# Nanobody variants against a PrtN family protein

The target is a pyocin activator PrtN family protein from Pseudomonas oryzihabitans.

Target sequence: MNTLDQLRRAFDTPTPTITQVREKFFPNLQTDKYLLRLIRAGKVQLKADKLWDSPKSPYVVHLTDLAAFLDARAGQHQAPTAAAPDAAA

Starting nanobody, numbered sequentially along the chain: QVQLQESGGGLVQAGGSLRLSCVASGRIDDSFIMVWFRQAPGKERKFVAAIAGTNTWYAESVKGRFTISRDNAKNTVHLQMNSLKPEDTAVYYCHSHDRSSGRRYWGKGTQVTVSS

This is the structural model for those sequences.
Amino acid sequence: MNTLDQLRRAFDTPTPTITQVREKFFPNLQTDKYLLRLIRAGKVQLKADKLWDSPKSPYVVHLTDLAAFLDARAGQHQAPTAAAPDAAA
Amino acid sequence: QVQLQESGGGLVQAGGSLRLSCVASGRIDDSFIMVWFRQAPGKERKFVAAIAGTNTWYAESVKGRFTISRDNAKNTVHLQMNSLKPEDTAVYYCHSHDRSSGRRYWGKGTQVTVSS
Repeated sequence: MNTLDQLRRAFDTPTPTITQVREKFFPNLQTDKYLLRLIRAGKVQLKADKLWDSPKSPYVVHLTDLAAFLDARAGQHQAPTAAAPDAAA
Repeated sequence: QVQLQESGGGLVQAGGSLRLSCVASGRIDDSFIMVWFRQAPGKERKFVAAIAGTNTWYAESVKGRFTISRDNAKNTVHLQMNSLKPEDTAVYYCHSHDRSSGRRYWGKGTQVTVSS
């Protein structure tokens, strides 16, 4: 019943793409590029990994990092919130 | 700590098929990102295909012809190459990226030569 177990049930992979994560948790963000920009700027505290060392590489998010991100946000906001995650801006 | 060894390269005629294998000597699991690269003579090393968990990616030039797959029980990643063309001629390298340590590992490469 912990966050990681819920994420494992929500995704068919331990390493969803940045697109798959954006569509579920950042639905107000229209592009992966914008989400990645927020991550690089530190406005979204989520680790995204390149597949290889190149600016053209796609990105993935490991479920353990996503769970840590969601838990950290829940700890900061003790009141009930909407299911969609906050878009950093 | 991880050593990668490619195999399955060789000489093949255009239109033929080869299956490359990359065997890891250390533990790999779904946290490892596995990538095939290739390098033609005098050219830069170029991305071919990648696998992370159940997601796969392909360079446009190989999409529909090449298939990457993983056998975690045997610590092996495969690249099935069909409909081979002379421009696929290259040394093929296996690469892994361990997310938890940040370390990257390269194999020594296997030569693929496609004759017309």

All structures and outcomes here are computed predictions, not laboratory measurements.

## N55T

What happens when threonine replaces this CDR2 asparagine in the starting design, the first template?

Result: The variant ranks far lower. N55 hydrogen bonds to target Q20 and the backbone of target T15, whereas the variant cannot be placed reliably. Threonine may be too short to make those bonds.

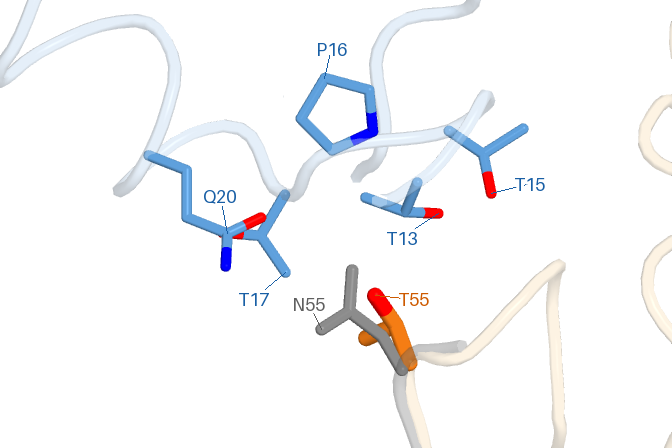
N55T overlaid on the template pose near target T15 and Q20, with the old side chain gray, the new one orange and target residues blue. In every panel, a dashed line is a polar contact in that particular model; the discussion ignores those that don't recur across predictions.

## H97I

How does isoleucine fare in place of this CDR3 histidine?

Result: Predicted affinity falls. H97 only grazes target K50 and L51, and the variant's pose is uncertain, so the contacts leave the loss unexplained.

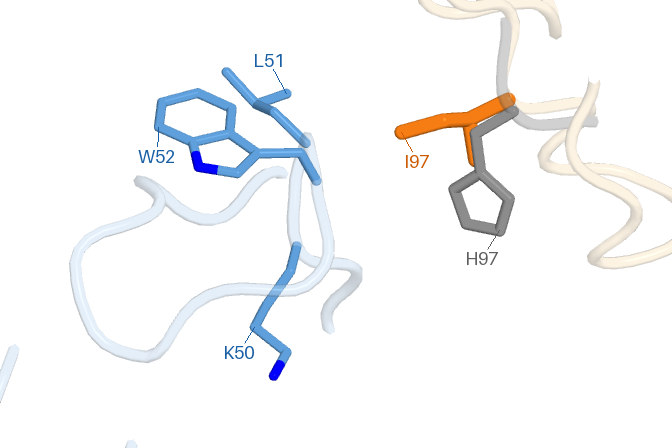
H97I overlaid on the template pose beside target K50, L51 and W52.

## I33W and R99Y

What follows from placing aromatic rings in both CDR1 and CDR3?

Result: The modelled interface improves, and this variant becomes the template. I33 touches only target L51, while W33 spreads across target T15, D49, L51, V60 and H62 and hydrogen bonds to the L51 backbone.

Y99 gives up arginine's salt bridge to target D65, but hydrogen bonds to target T64 and D65 and removes a positive charge near target K47. Binder A52 and N55 lose their bonds to target T15. This variant alone cannot apportion the credit between the replacements.

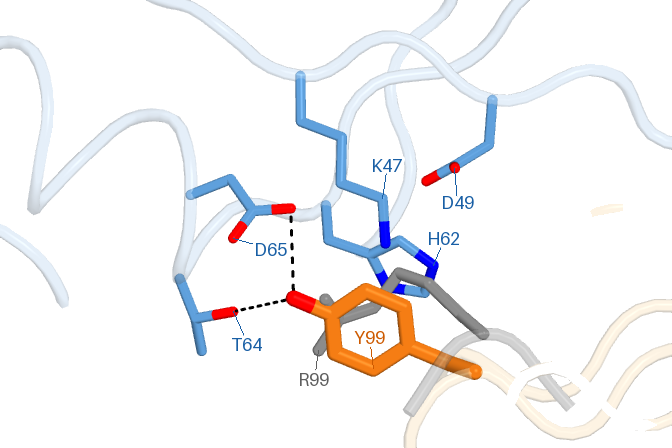
R99Y near target K47, H62, T64 and D65.

## G53W and Y99V

What if CDR2 gains a large ring while CDR3 loses one?

Result: The predicted loss is large, and no dependable pose emerges. Tryptophan may crowd target T13, P14 and T15, which glycine only brushes. Valine cannot supply tyrosine's hydrogen bonds to target T64 and D65. Either replacement, or both, could be responsible.

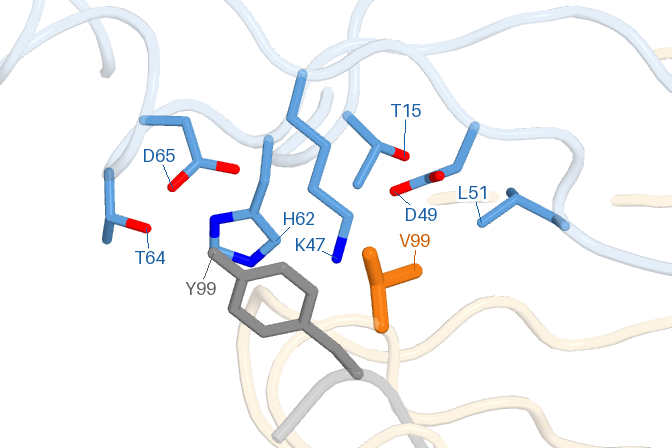
Y99V near target H62, T64 and D65.

## W33I

What does restoring isoleucine do while Y99 stays?

Result: Predicted affinity drops sharply. W33's broad contact around target L51 and its backbone hydrogen bond give way to an uncertain pose. This isolates tryptophan's value in the template, and suggests that isoleucine covers too little of the patch.

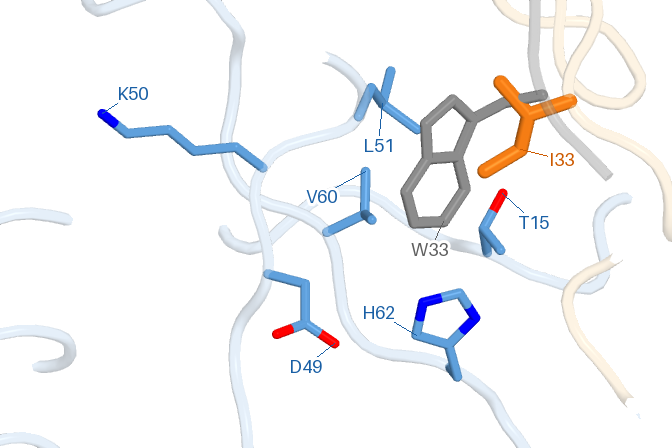
W33I among target T15, D49, L51, V60 and H62.

## V35F

How does phenylalanine compare with this CDR1 valine?

Result: The variant ranks much lower. V35 rests against target W52, but with F35 the complex has no trustworthy arrangement. The space probably suits a compact hydrophobic side chain better than another ring.

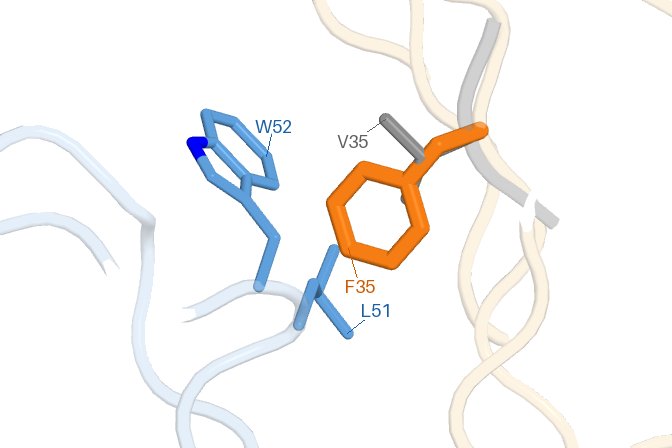
V35F overlaid on the template pose beside target L51 and W52.

## A52S

What difference does a hydroxyl make at this CDR2 position?

Result: The modelled interface deteriorates badly. Alanine's methyl group lies against target L51, and the serine variant has no settled pose. A polar group may be costly beside this hydrophobic surface.

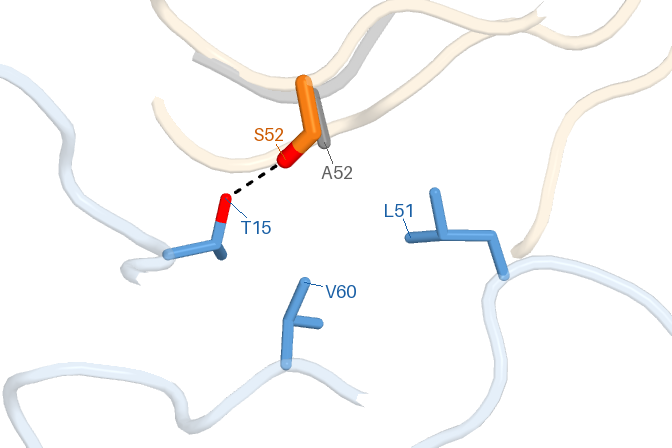
A52S near target T15, L51 and V60.

## Y99F

What happens when the CDR3 ring stays but its hydroxyl goes?

Result: The replacement is expected to reduce affinity. F99 touches target K47, D49, H62 and D65 but lacks tyrosine's hydrogen bonds to target T64 and D65. Binder W33 also loses its bond to target L51, although CDR2 regains bonds to target T15. This site appears to favor a polar tip.

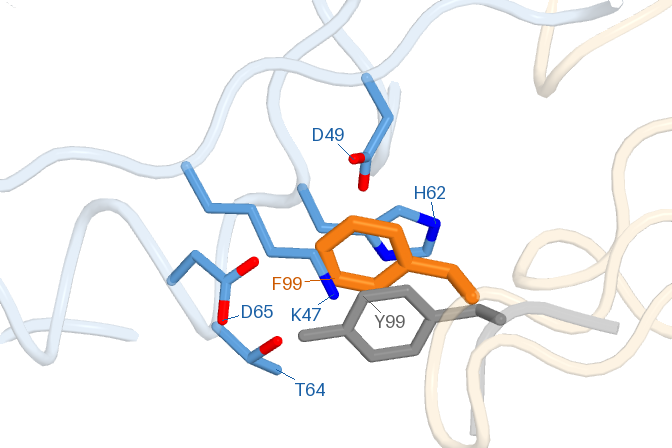
Y99F near target K47, D49, H62, T64 and D65.

## G53D

How does an acidic side chain fare in place of the CDR2 glycine?

Result: The variant ranks lower. Where glycine makes only faint contact, binder D53 touches target T13 and P14 and hydrogen bonds to T13. However, binder N55 loses its bond to target Q20, so the added contacts may come at the expense of the loop's fit.

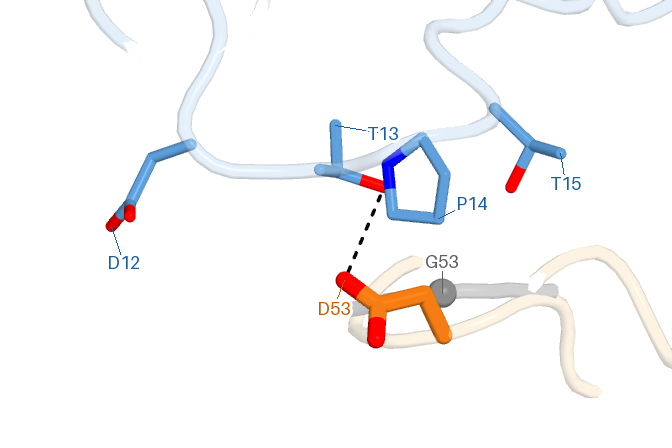
G53D beside target D12, T13, P14 and T15.

## W57F

What does a smaller aromatic ring do at this CDR2 position?

Result: Predicted affinity falls steeply. W57 lies across target T17, L51 and P58, while the F57 variant cannot be positioned with confidence. A single ring may be too small to span them.

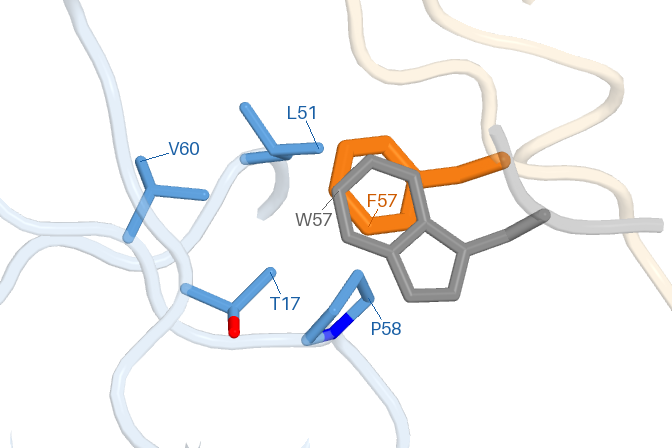
W57F near target T17, L51, P58 and V60.

## S31G

What comes of removing this CDR1 side chain?

Result: There is a predicted gain, and G31 enters the template. Serine rests on target P14, whereas glycine only skims target P14, T15 and H62. Binder T54 gains contact with target D12. Extra room or flexibility might let the loops settle, but the contacts offer no clear explanation.

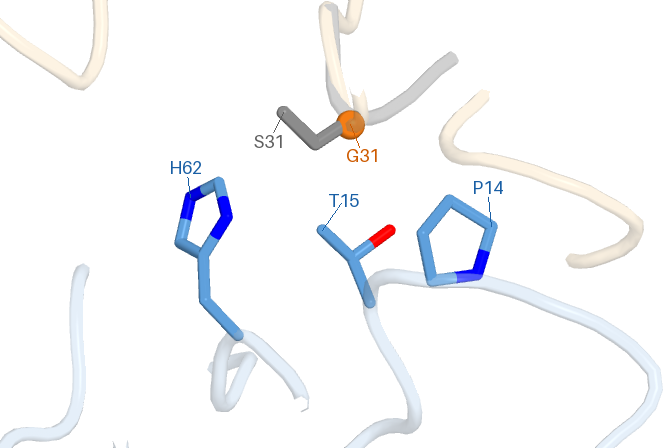
S31G beside target P14, T15 and H62.

## A52D

How does the interface respond to a negative charge at binder position 52?

Result: The variant ranks far below the template. Alanine's contact with target L51 gives way to an unreliable pose. Together with the serine variant, this suggests that the spot tolerates added polarity or size poorly.

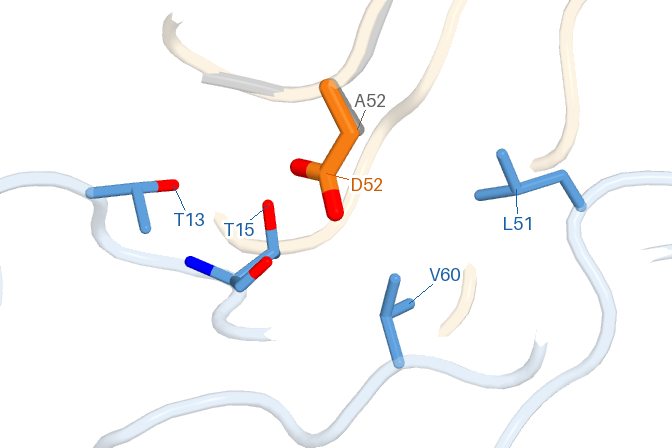
A52D overlaid on the template pose near target T15, L51 and V60.

## Y99R

What does the original arginine do now that G31 and W33 are present?

Result: Predicted affinity rises, and R99 is carried forward. In the template, Y99 touches target K47 and H62 and hydrogen bonds to target D65. Arginine forms a salt bridge with D65 and a hydrogen bond to H62, which apparently outweigh its nearness to the positive K47. This also points to W33 as the likely source of the earlier paired gain.

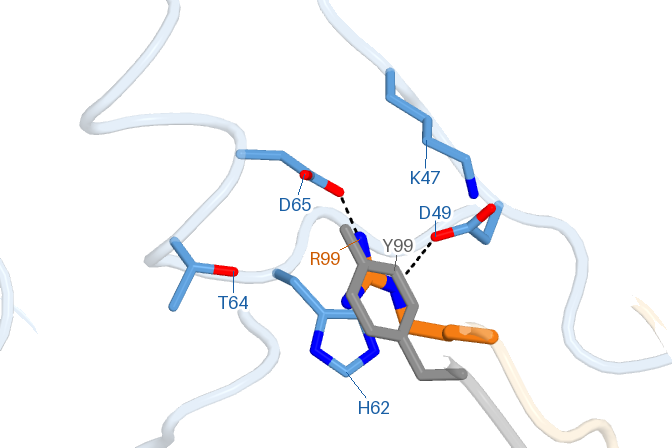
Y99R near target K47, H62 and D65.

## W57Y

How does tyrosine, with a ring and a hydroxyl, compare with tryptophan?

Result: The modelled interface deteriorates greatly. Y57 keeps target L51 and P58 and reaches target W52, but loses target T17. Elsewhere, binder T54 loses its hydrogen bond to target D12, and binder R104 leaves target D53. As with phenylalanine, one ring seems unable to stand in for the wider indole.

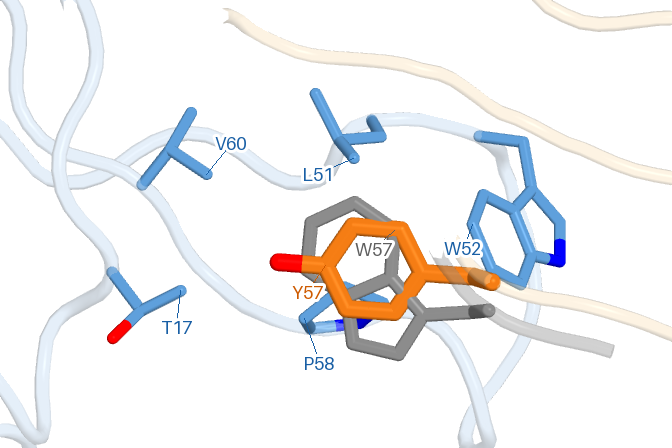
W57Y among target T17, L51, W52 and P58.

## H97M

What happens with methionine at this CDR3 position?

Result: The replacement is expected to enhance affinity, and it joins the template. Histidine scarcely reaches target K50, while M97 lies against target D49. Target H62 now hydrogen bonds to binder D30 instead of binder R99. Since isoleucine ranked lower in an earlier template, methionine's flexible, unbranched reach may matter more than hydrophobicity alone.

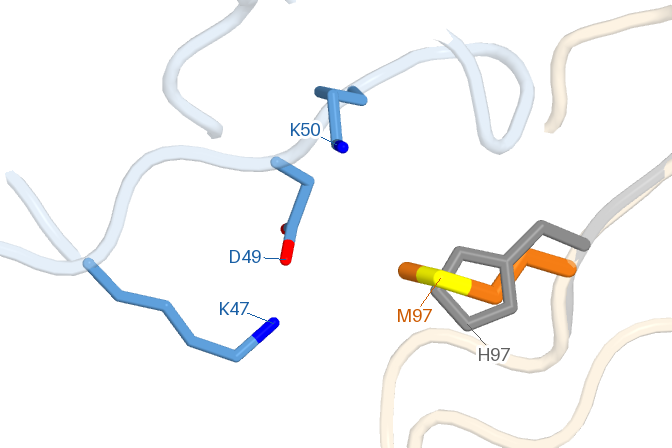
H97M near target K47, D49 and K50.

## N55S

How does serine compare with the CDR2 asparagine?

Result: The variant ranks lower, so N55 stays. Its hydrogen bond to target Q20 gives way to a faint contact between S55 and target T17, and binder R99 moves close to the like charge of target K47. Serine, like threonine, probably lacks the reach of asparagine's amide.

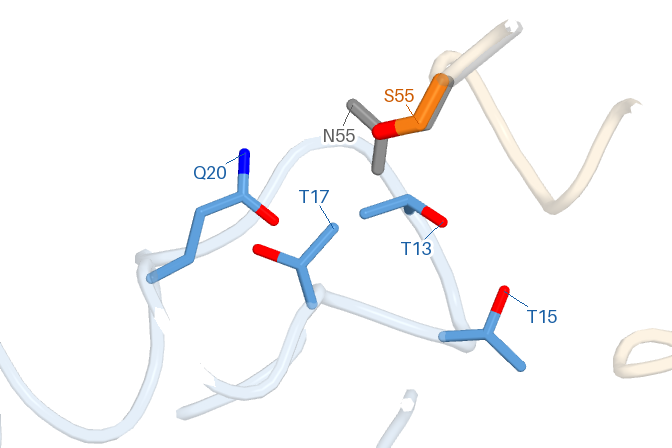
N55S near target T15, T17 and Q20.

## The final design

The best design carries S31G, I33W and H97M, with arginine back at position 99. It ranks far above the start, and its interface is predicted with confidence.

Final sequence: QVQLQESGGGLVQAGGSLRLSCVASGRIDDGFWMVWFRQAPGKERKFVAAIAGTNTWYAESVKGRFTISRDNAKNTVHLQMNSLKPEDTAVYYCHSMDRSSGRRYWGKGTQVTVSS

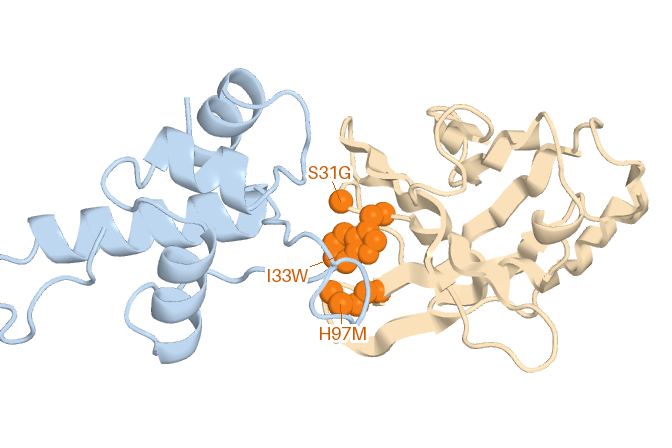
The final complex, with the target pale blue, the binder pale orange and side chains that differ from the start as orange spheres.

## What the target wants from a binder

The predictions favor broad hydrophobic coverage of the target's L51 and W52 loop. Binder W33 and W57 both meet L51, with W33 extending to target D49 and V60 and W57 to target T17 and P58. Compact, nonpolar V35 and A52 fill in beside them. Binder F37, F47, H95 and R104 surround target W52, though no variant tests them.

Around this core, the predictions favor polar side chains with enough reach: binder N55 for target Q20 and binder R99 for target D65. Binder D30 also forms a salt bridge with target R8, and binder T54 hydrogen bonds to target D12, both untested by replacement. Flexible methionine suits binder position 97 beside target D49, and glycine is preferred at binder positions 31 and 53 near target P14.

The changes the predictions advise against in the binder are shrinking either tryptophan, adding a ring at 35, adding polarity at 52, shortening N55, placing isoleucine at 97 and removing the polar tip at 99.